# Designing a three-helix minibinder against holo-[acyl-carrier-protein] synthase

The target is holo-[acyl-carrier-protein] synthase from Candidatus Calescamantes bacterium.

Target sequence: MMVKGVGIDIIRISRVEKVYSTHGERFLKRVFSDEEIRYILRSEAKFLERVASTFSAKEAVFKTIGMKRPIIFREIEIIRKPFPSVRIYGHTKDEALRKGIHQIFVSISHDGDLCITIAIAVG

Starting binder: NEELVKLLKRALRDVYKRIGDPEIVDAAFDLIIEKLRSAGFSDEEIEKIEDVFEEVSEEMKKER

A model of the two together, with the target as the first chain:
């Protein structure tokens, strides 16, 4: 098993709040799968944290694959149980496989207004 | 910044636990440093992040 790529994303939850306040529910539907939306909506108190951490995780995963074309957010699904893991679909999956990526590990950490995600691709 | 360091340590500990192979994790951290340098992080910022990687790596190797 070898490292094929890495990605790191650091984001402020308040910046995600601004994106959401500008675009509303349309943003959520464009970015997140139904399963991710169920996770995000389970807690009204943690809504913005969950939007931000899930969004940041997708960004980190995209960076670890290293594609030249823009991210397709719905092709990168963050699964939370029992701990954060990644499912990849469509063109994003094709590119990951072409690069020899067979598994991507993600770790998501947040406190206060900051969220950090580390992604490591192996193959 | 203390908040970023705390979060970075938490994320790094989680990566070590889930991958379980310190050589793979250490190799991944070297690549992360390379990417941060390319993104314009200063030498001072990079040195602080490297210190955090080293601290967590030593901590997790002792738990083995």
């Amino acid at each position: 098993m070898m490292v094929k790529g890495v990605g790191i994303d650091i984001i402020r939850i308040s910046r995600v709040e601004k994106v959401y306040s500008t675009h509303g529910e349309r943003f959520l539907k464009r970015v997140f799968s139904d399963e991710e939306i169920r996770y995000i909506l389970r807690s009204e108190a943690k809504f913005l944290e969950r939007v931000a951490s899930t969004f940041s995780a997708k960004e980190a995963v995209f960076k670890t694959i290293g594609m030249k074309r823009p991210i397709i957010f719905r092709e990168i699904e963050i699964i939370r149980k029992p701990f954060p893991s990644v499912r990849i679909y469509g063109h994003t999956k094709d590119e990951a496989l072409r690069k020899g990526i067979h598994q991507i590990f993600v770790s998501i950490s947040h406190d206060g207004d900051l969220c950090i995600t580390i992604a490591i691709a192996v193959g | 910044n203390e908040e970023l360091v705390k979060l970075l340590k938490r994320a790094l500990r989680d990566v070590y636990k889930r991958i379980g192979d310190p050589e793979i994790v250490d190799a991944a951290f070297d690549l992360i440093i390379e990417k941060l340098r390319s993104a314009g992080f200063s030498d001072e910022e990079i040195e602080k992040i490297e210190d955090v990687f080293e601290e967590v790596s030593e901590e997790m190797k002792k738990e083995r």

Nothing here was tested at the bench: the structures, and every gain or loss in binding, are a model's predictions.

## Helix 1 and helix 2 together

Trial 1 makes four mutations to the starting design, which is the first template. On helix 1 of the binder, E3Q replaces a glutamate resting against the target's L114, and I19M replaces an isoleucine set against the target's F105 and I120. On helix 2, A28K changes a small alanine beside the target's V3 and I120, and K35Q changes a lysine lying along the target's V6. The result is a predicted loss, so the template stays as it was. Q3 keeps L114 and adds a side-chain hydrogen bond to the backbone of D111, while M19 also reaches M1. K28 gives up I120 for V6, and Q35 bonds to the backbone of V6 and I8. Elsewhere, the binder's L7 loses its backbone hydrogen bond to the target's S109. One plausible reason is that a charged lysine at 28 suits this greasy surface poorly, though the four mutations can't be separated.

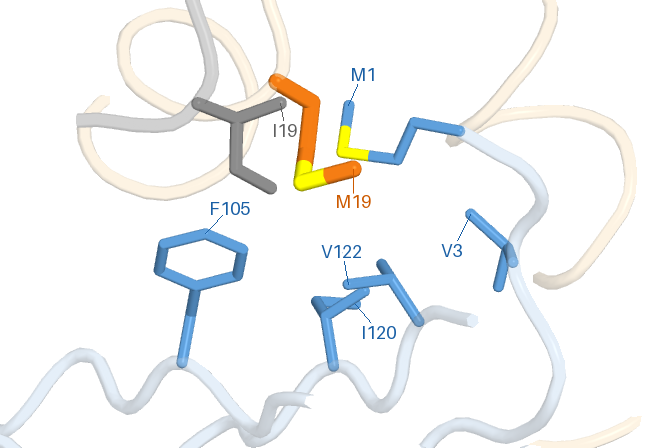
I19M on the binder, with the target's M1, V3, F105, I120 and V122; the old side chain is gray, the new one orange and the target blue. Only one of the repeated predictions is pictured each time, with dashes for its possible hydrogen bonds; a bond that most other predictions lack is treated as absent in the text.

Trial 2 pairs D14E with K35L. In the template, D14 sits midway along helix 1 and its side chain hydrogen-bonds to the target's S107. K35, on helix 2, lies against V6. The prediction is a large loss, and neither mutation is kept. The model no longer settles on a pose reliable enough to read, so there are no new contacts to compare and no way to tell which mutation matters more.

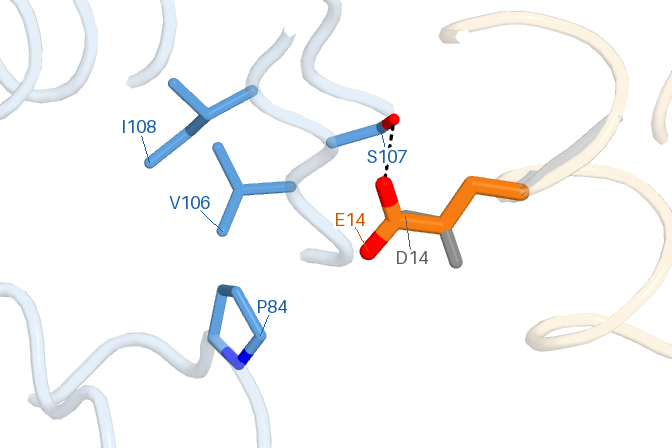
D14E on the binder, near the target's P84, V106, S107 and I108.

## The first turns of helix 1

Trial 3 is a single mutation, E2R, at the very start of helix 1. E2 has no lasting contact with the target. Reversing its charge brings no clear predicted change, and the template keeps E2. R2 finds no partner on the target either, which probably explains why the swap matters so little.

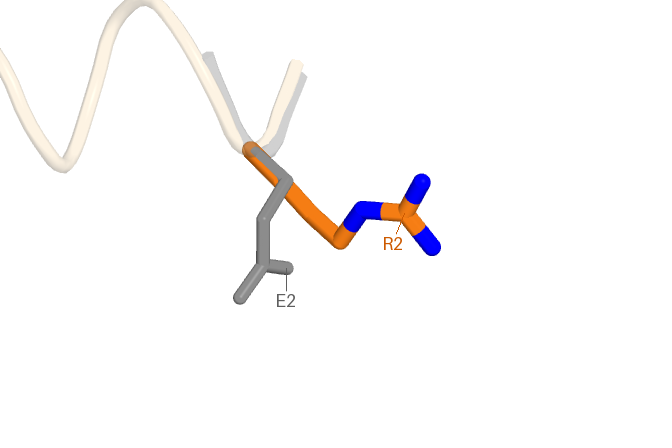
E2R on the binder, with no target residue close enough to be drawn.

Trial 4 combines E3S with L36W. E3 covers the target's L114, while L36, on helix 2, only grazes the target's I8. Together they give a predicted loss, and the template is unchanged. S3 now hydrogen-bonds to D111, and W36 sits firmly against I8. K6 also leans on D111, but L7 again loses its backbone hydrogen bond to S109, and R10 pulls away from S109. Serine may simply be too short to cover L114, although the tryptophan could share the blame.

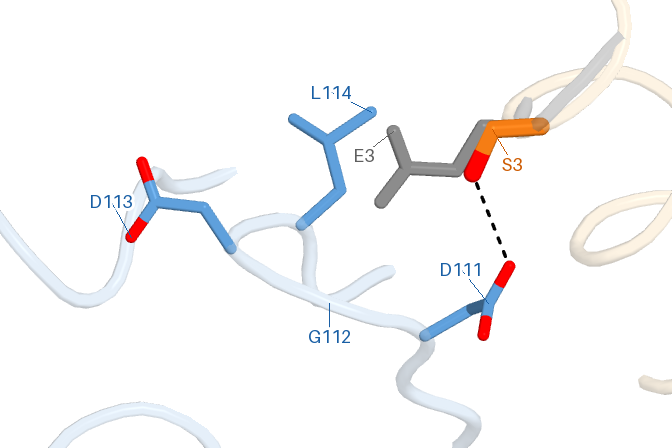
E3S on the binder, facing the target's D111, G112, D113 and L114.

Trial 5 changes two neighbors, K6L and L7F. K6 forms a salt bridge with the target's D111. L7 is a hub: its side chain lies among S109, H110, D111, L114 and I116, and its backbone hydrogen-bonds to S109. This pair brings a large predicted loss and is dropped. Once more the model offers no trustworthy pose. A likely contributor is the lost positive charge opposite D111, since leucine cannot form a salt bridge, but the phenylalanine next door may matter too.

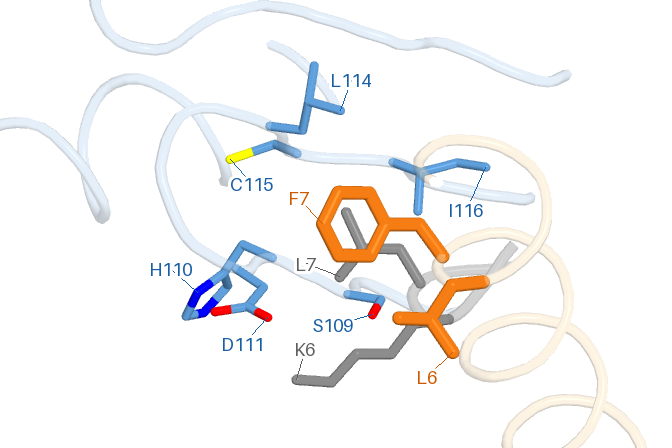
K6L and L7F on the binder, among the target's S109, H110, D111, L114, C115 and I116.

Trial 6 makes one mutation, L4A. L4 is a large greasy side chain on the first turn of helix 1, resting on the target's I10. Trimming it to alanine yields a predicted gain, so A4 enters the template. A4 itself makes only slight contact with L114 and I116. Its neighbors do more: L8 now reaches I118, V15 meets F105, and L36 settles on I8. The smaller side chain may leave room for the rest of the binder to fit more closely.

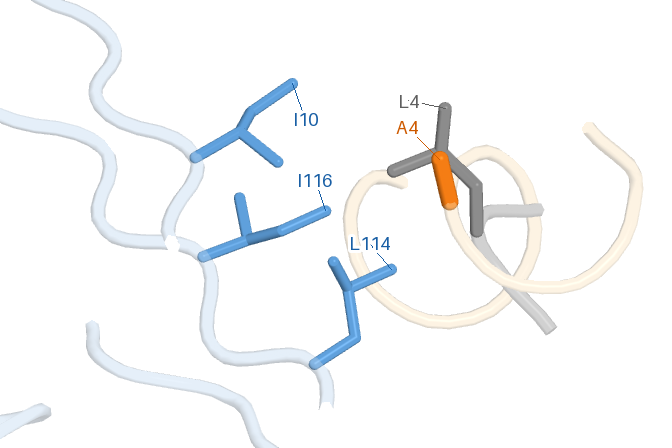
L4A on the binder, beside the target's I10, L114 and I116.

## The middle of helix 2

Trial 7 tests I32L alone. I32 faces the target's V6 from helix 2. Leucine has the same atoms in a different arrangement, yet the outcome is a large predicted loss, and I32 stays. L32 still touches V6, L31 gains G5, and K35 gains a side-chain hydrogen bond to the backbone of V6. Against that, L8 loses I118, V15 loses F105 and A27 loses V3. The different branching may be enough to disturb how the helix sits, which would explain losses so far from the mutation.

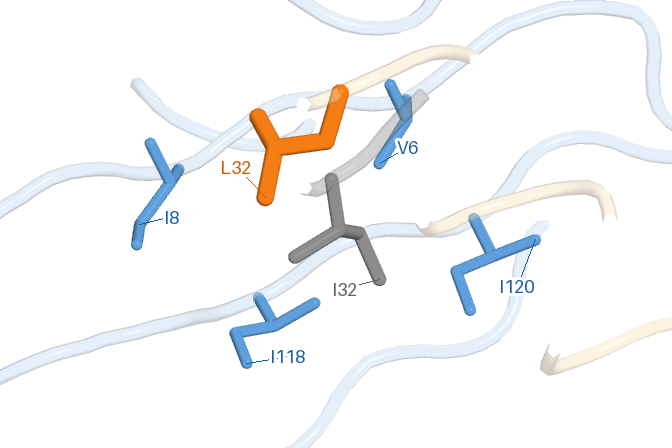
I32L on the binder, near the target's V6, I8, I118 and I120.

## Along the length of helix 1

Trial 8 brings E3L and D14R. E3 still covers the target's L114, and the side chain of D14 still hydrogen-bonds to S107. The two mutations together give a predicted gain, and both are carried forward. L3 lies against D111 and L114, while the side chain of R14 reaches the backbone of I108. R18 also picks up F105. Leucine is a greasier partner for L114 than glutamate, which may help, but this trial doesn't show how much each mutation adds.

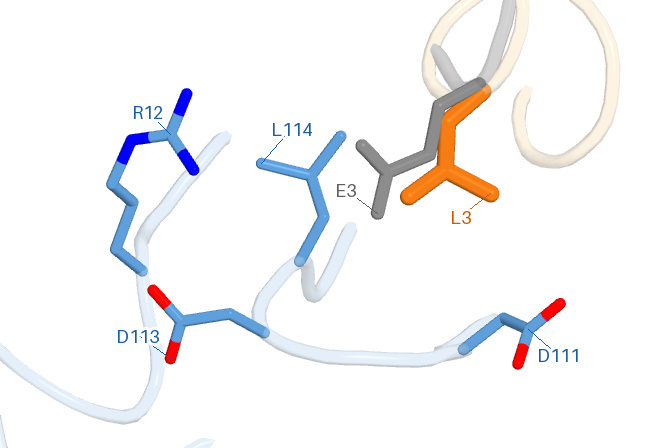
E3L on the binder, near the target's R12, D111, D113 and L114.

Trial 9 changes L7M, L8F and V15L on helix 1, plus K35E on helix 2. In the template, L7 is the hub around S109 through I116, L8 covers I116 and I118, V15 touches F105, S107 and I120, and K35 lies on V6. The set brings a predicted loss, and the template stands. Many of the new contacts look richer: M7 adds C115, F8 adds I8, and L15 adds V106 and I118. Yet the backbone bond from position 7 to S109 is gone, E35 trades V6 for I8, and A11, R18 and I19 each lose a target contact. The larger side chains at 8 and 15 may be crowding their neighbors off the surface.

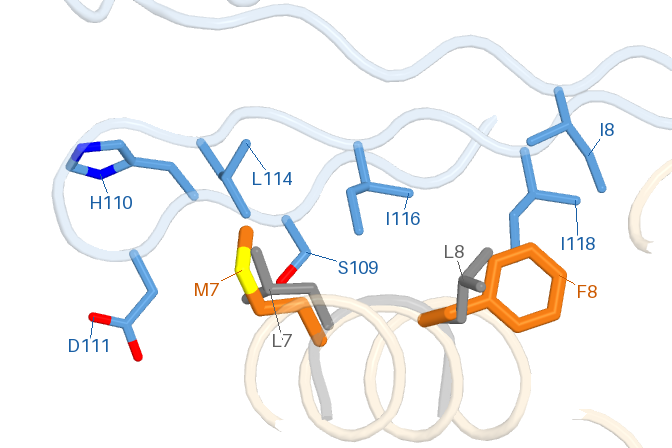
L7M and L8F on the binder, among the target's I8, S109, H110, D111, L114, I116 and I118.

## K35, R18 and the core of helix 1

Trial 10 pairs K35L with S42T. K35 lies along the target's V6, and S42, in the loop after helix 2, has no lasting target contact. This is a predicted loss, and neither mutation is kept. L35 now covers both V6 and I8, I24 gains V122, and T42 remains clear of the target. On contacts alone the design should look no worse, so they do not explain the result.

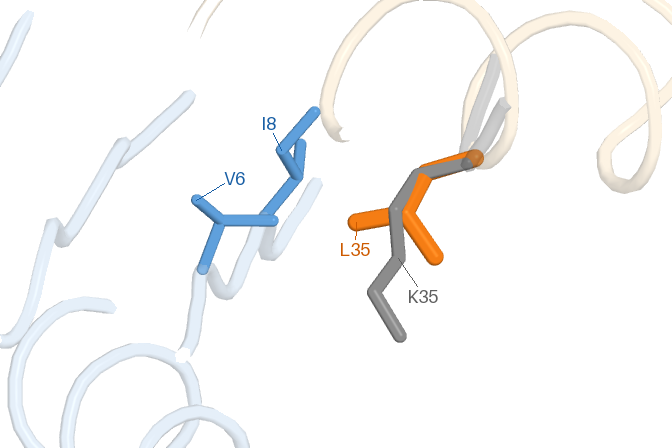
K35L on the binder, against the target's V6 and I8.

Trial 11 is R18Y on its own. R18, toward the end of helix 1, rests on the target's F83 and F105, and its side chain hydrogen-bonds to the backbone of P84 and V106. Replacing it makes no clear difference to predicted binding, and R18 remains in the template. Y18 keeps only F83. An aromatic ring is a natural partner for phenylalanine, which may offset the lost hydrogen bonds.

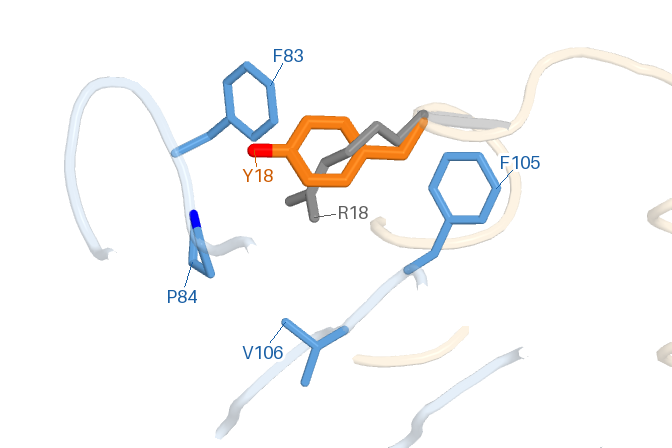
R18Y on the binder, near the target's F83, P84, F105 and V106.

Trial 12 joins R10K and L12M. The side chain of R10 hydrogen-bonds to the backbone of the target's H110, and L12 presses on I118. Here the predicted loss is large, and both mutations are discarded. K10 rests on S109 without the bond to H110, and M12 only skims I118. L8 also comes away from I116 and I118, and A11 from S107. Poorer greasy cover over I118 is a reasonable suspect, though the lost hydrogen bond may count as well.

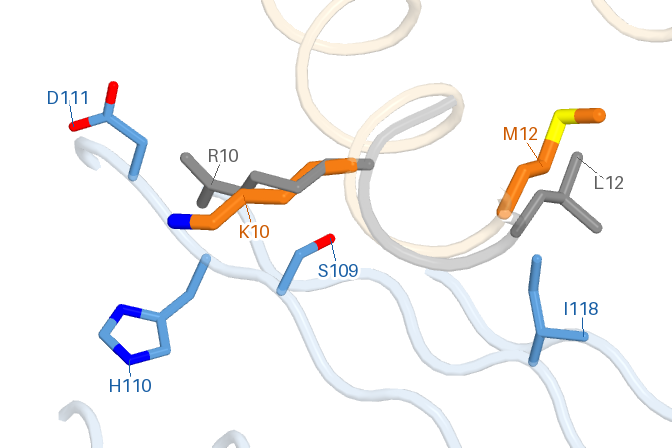
R10K and L12M on the binder, near the target's S109, H110, D111 and I118.

## Both helices against the strands

Trial 13 makes four mutations: L8T, L31I, A39L and V56I. L8 covers the target's I116 and I118, and L31 sits on V6. A39, near the end of helix 2, and V56, on helix 3, have no lasting target contact. The combination earns a predicted gain, and all four join the template. T8 makes only light contact with I116 and I118, I31 stays on V6, and I56 remains away from the target. L39 now covers I8 and I10, and K35 reaches I8 too. That new greasy contact at 39 is the likeliest source of the gain, but no mutation was tried alone.

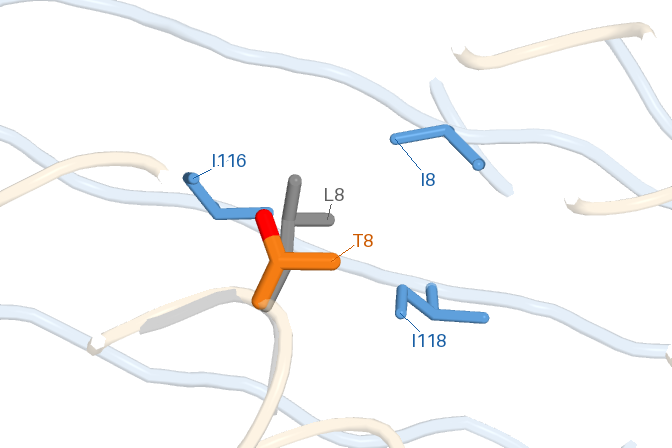
L8T on the binder, facing the target's I8, I116 and I118.

Trial 14 tries A4M, L12S, A28L and L39S. A4 lightly meets the target's L114 and I116, L12 covers I118, A28 sits by I120, and L39 lies on I8 and I10. The model predicts a large loss, and the template holds. M4 gains a firmer hold on L114, and L28 touches V3 as well as I120. But S12 and S39 have only faint contact where leucines used to sit, and A27 loses V3. Small polar serines are poor company for isoleucines, which probably hurts here.

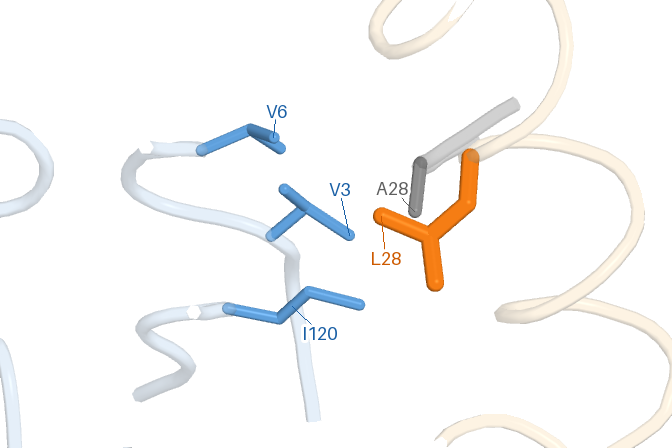
A28L on the binder, near the target's V3, V6 and I120.

Trial 15 combines K6R, R14E, A27E and K35L. K6 holds its salt bridge with the target's D111, the side chain of R14 bonds to the backbone of I108, A27 sits on V3, and K35 lies over V6 and I8. The set leaves predicted binding about level, and none of it is carried forward. R6 preserves the salt bridge, as its positive charge would suggest. E14 moves to S107, E27 touches M2 and V3 and hydrogen-bonds to the backbone of V3, and L35 keeps V6 and I8. V15 gains V106, while R18 loses its bond to P84.

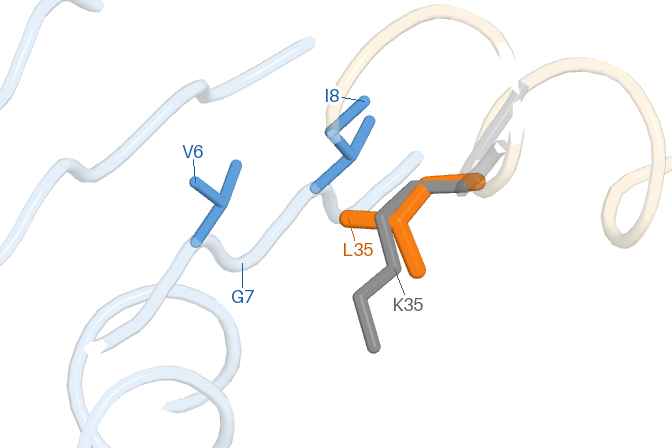
K35L on the binder, over the target's V6, G7 and I8.

Trial 16 makes A4G, R14A, I24R and L39V. A4 has its light contact with the target's L114 and I116, and R14 its bond to the backbone of I108. I24, early in helix 2, nestles against M1 and V122, and L39 covers I8 and I10. The outcome is a large predicted loss, and the template is untouched. G4 and V39 keep the old contacts, but A14 merely grazes S107. R24 bonds to the backbone of M1 yet loses V122. A27 leaves V3, and A28 swaps I120 for V3. A charged side chain in the greasy spot at 24 may be part of the problem.

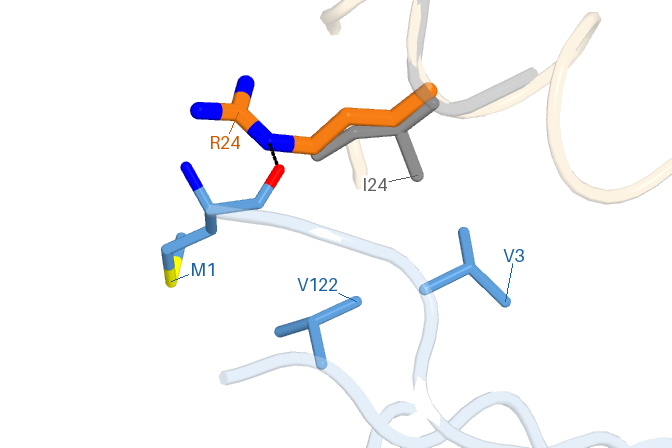
I24R on the binder, near the target's M1, V3 and V122.

## The end of helix 3

Trial 17 is the single mutation E63R, close to the binder's last residue. E63 has no lasting target contact, and neither does R63. Predicted binding shows no clear change, and E63 stays. Distance from the target is the simplest explanation.

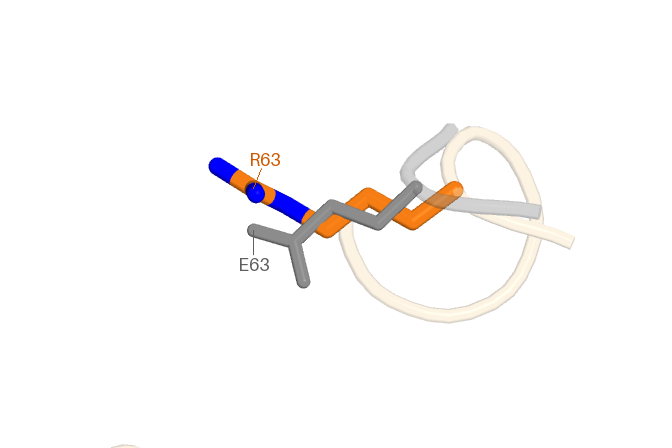
E63R on the binder, with no target residue close enough to be drawn.

The best design overall is therefore the template set in trial 13. It differs from the start by E3L, L4A, L8T, D14R, L31I, A39L and V56I, and shows a large predicted gain over it.

Final binder: NELAVKLTKRALRRVYKRIGDPEIVDAAFDIIIEKLRSLGFSDEEIEKIEDVFEEISEEMKKER

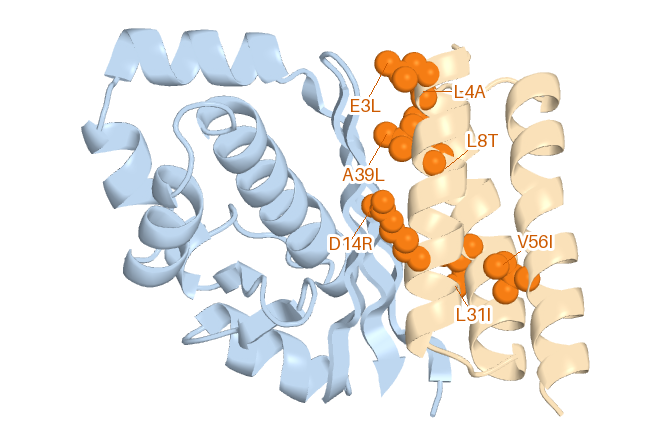
The whole final complex, with the target pale blue, the binder pale orange and the side chains that differ from the start as orange spheres.

## What this target wants from a binder

The predictions favor two helices laid over exposed strands, with greasy side chains where the target is greasy and a few well-placed polar ones at the edge.

On helix 1, the clearest polar need is a positive charge at 6 to pair with the target's D111. Lysine serves, and arginine appears to be tolerated. Leucine is favored at 7, among S109 to I116, and at 12, over I118; every set that altered either one lost ground. Leucine at 3 suits L114, though it arrived alongside D14R. Position 4 favors alanine: trimming the leucine helped on its own, while methionine and glycine appeared only in losing sets. Position 8 accepts threonine, and position 18 accepts arginine or tyrosine. Position 14 is harder to read, since arginine came in with a gain but glutamate later sat in a set that broke even.

On helix 2, isoleucine at 32 is the firmest lesson, because leucine alone cost a great deal. Isoleucine at 24, against M1 and V122, and leucine at 39, over I8 and I10, are also favored, with less certainty because their replacements came in groups. Lysine at 35 is the safe choice: leucine there was at best neutral, even when it touched more of the target.

What to avoid, then, is a polar or charged side chain over the greasy strands, the loss of the positive charge facing D111, and extra bulk added merely to collect contacts. Positions 2 and 63 lie away from the target, and changing them is predicted to matter little.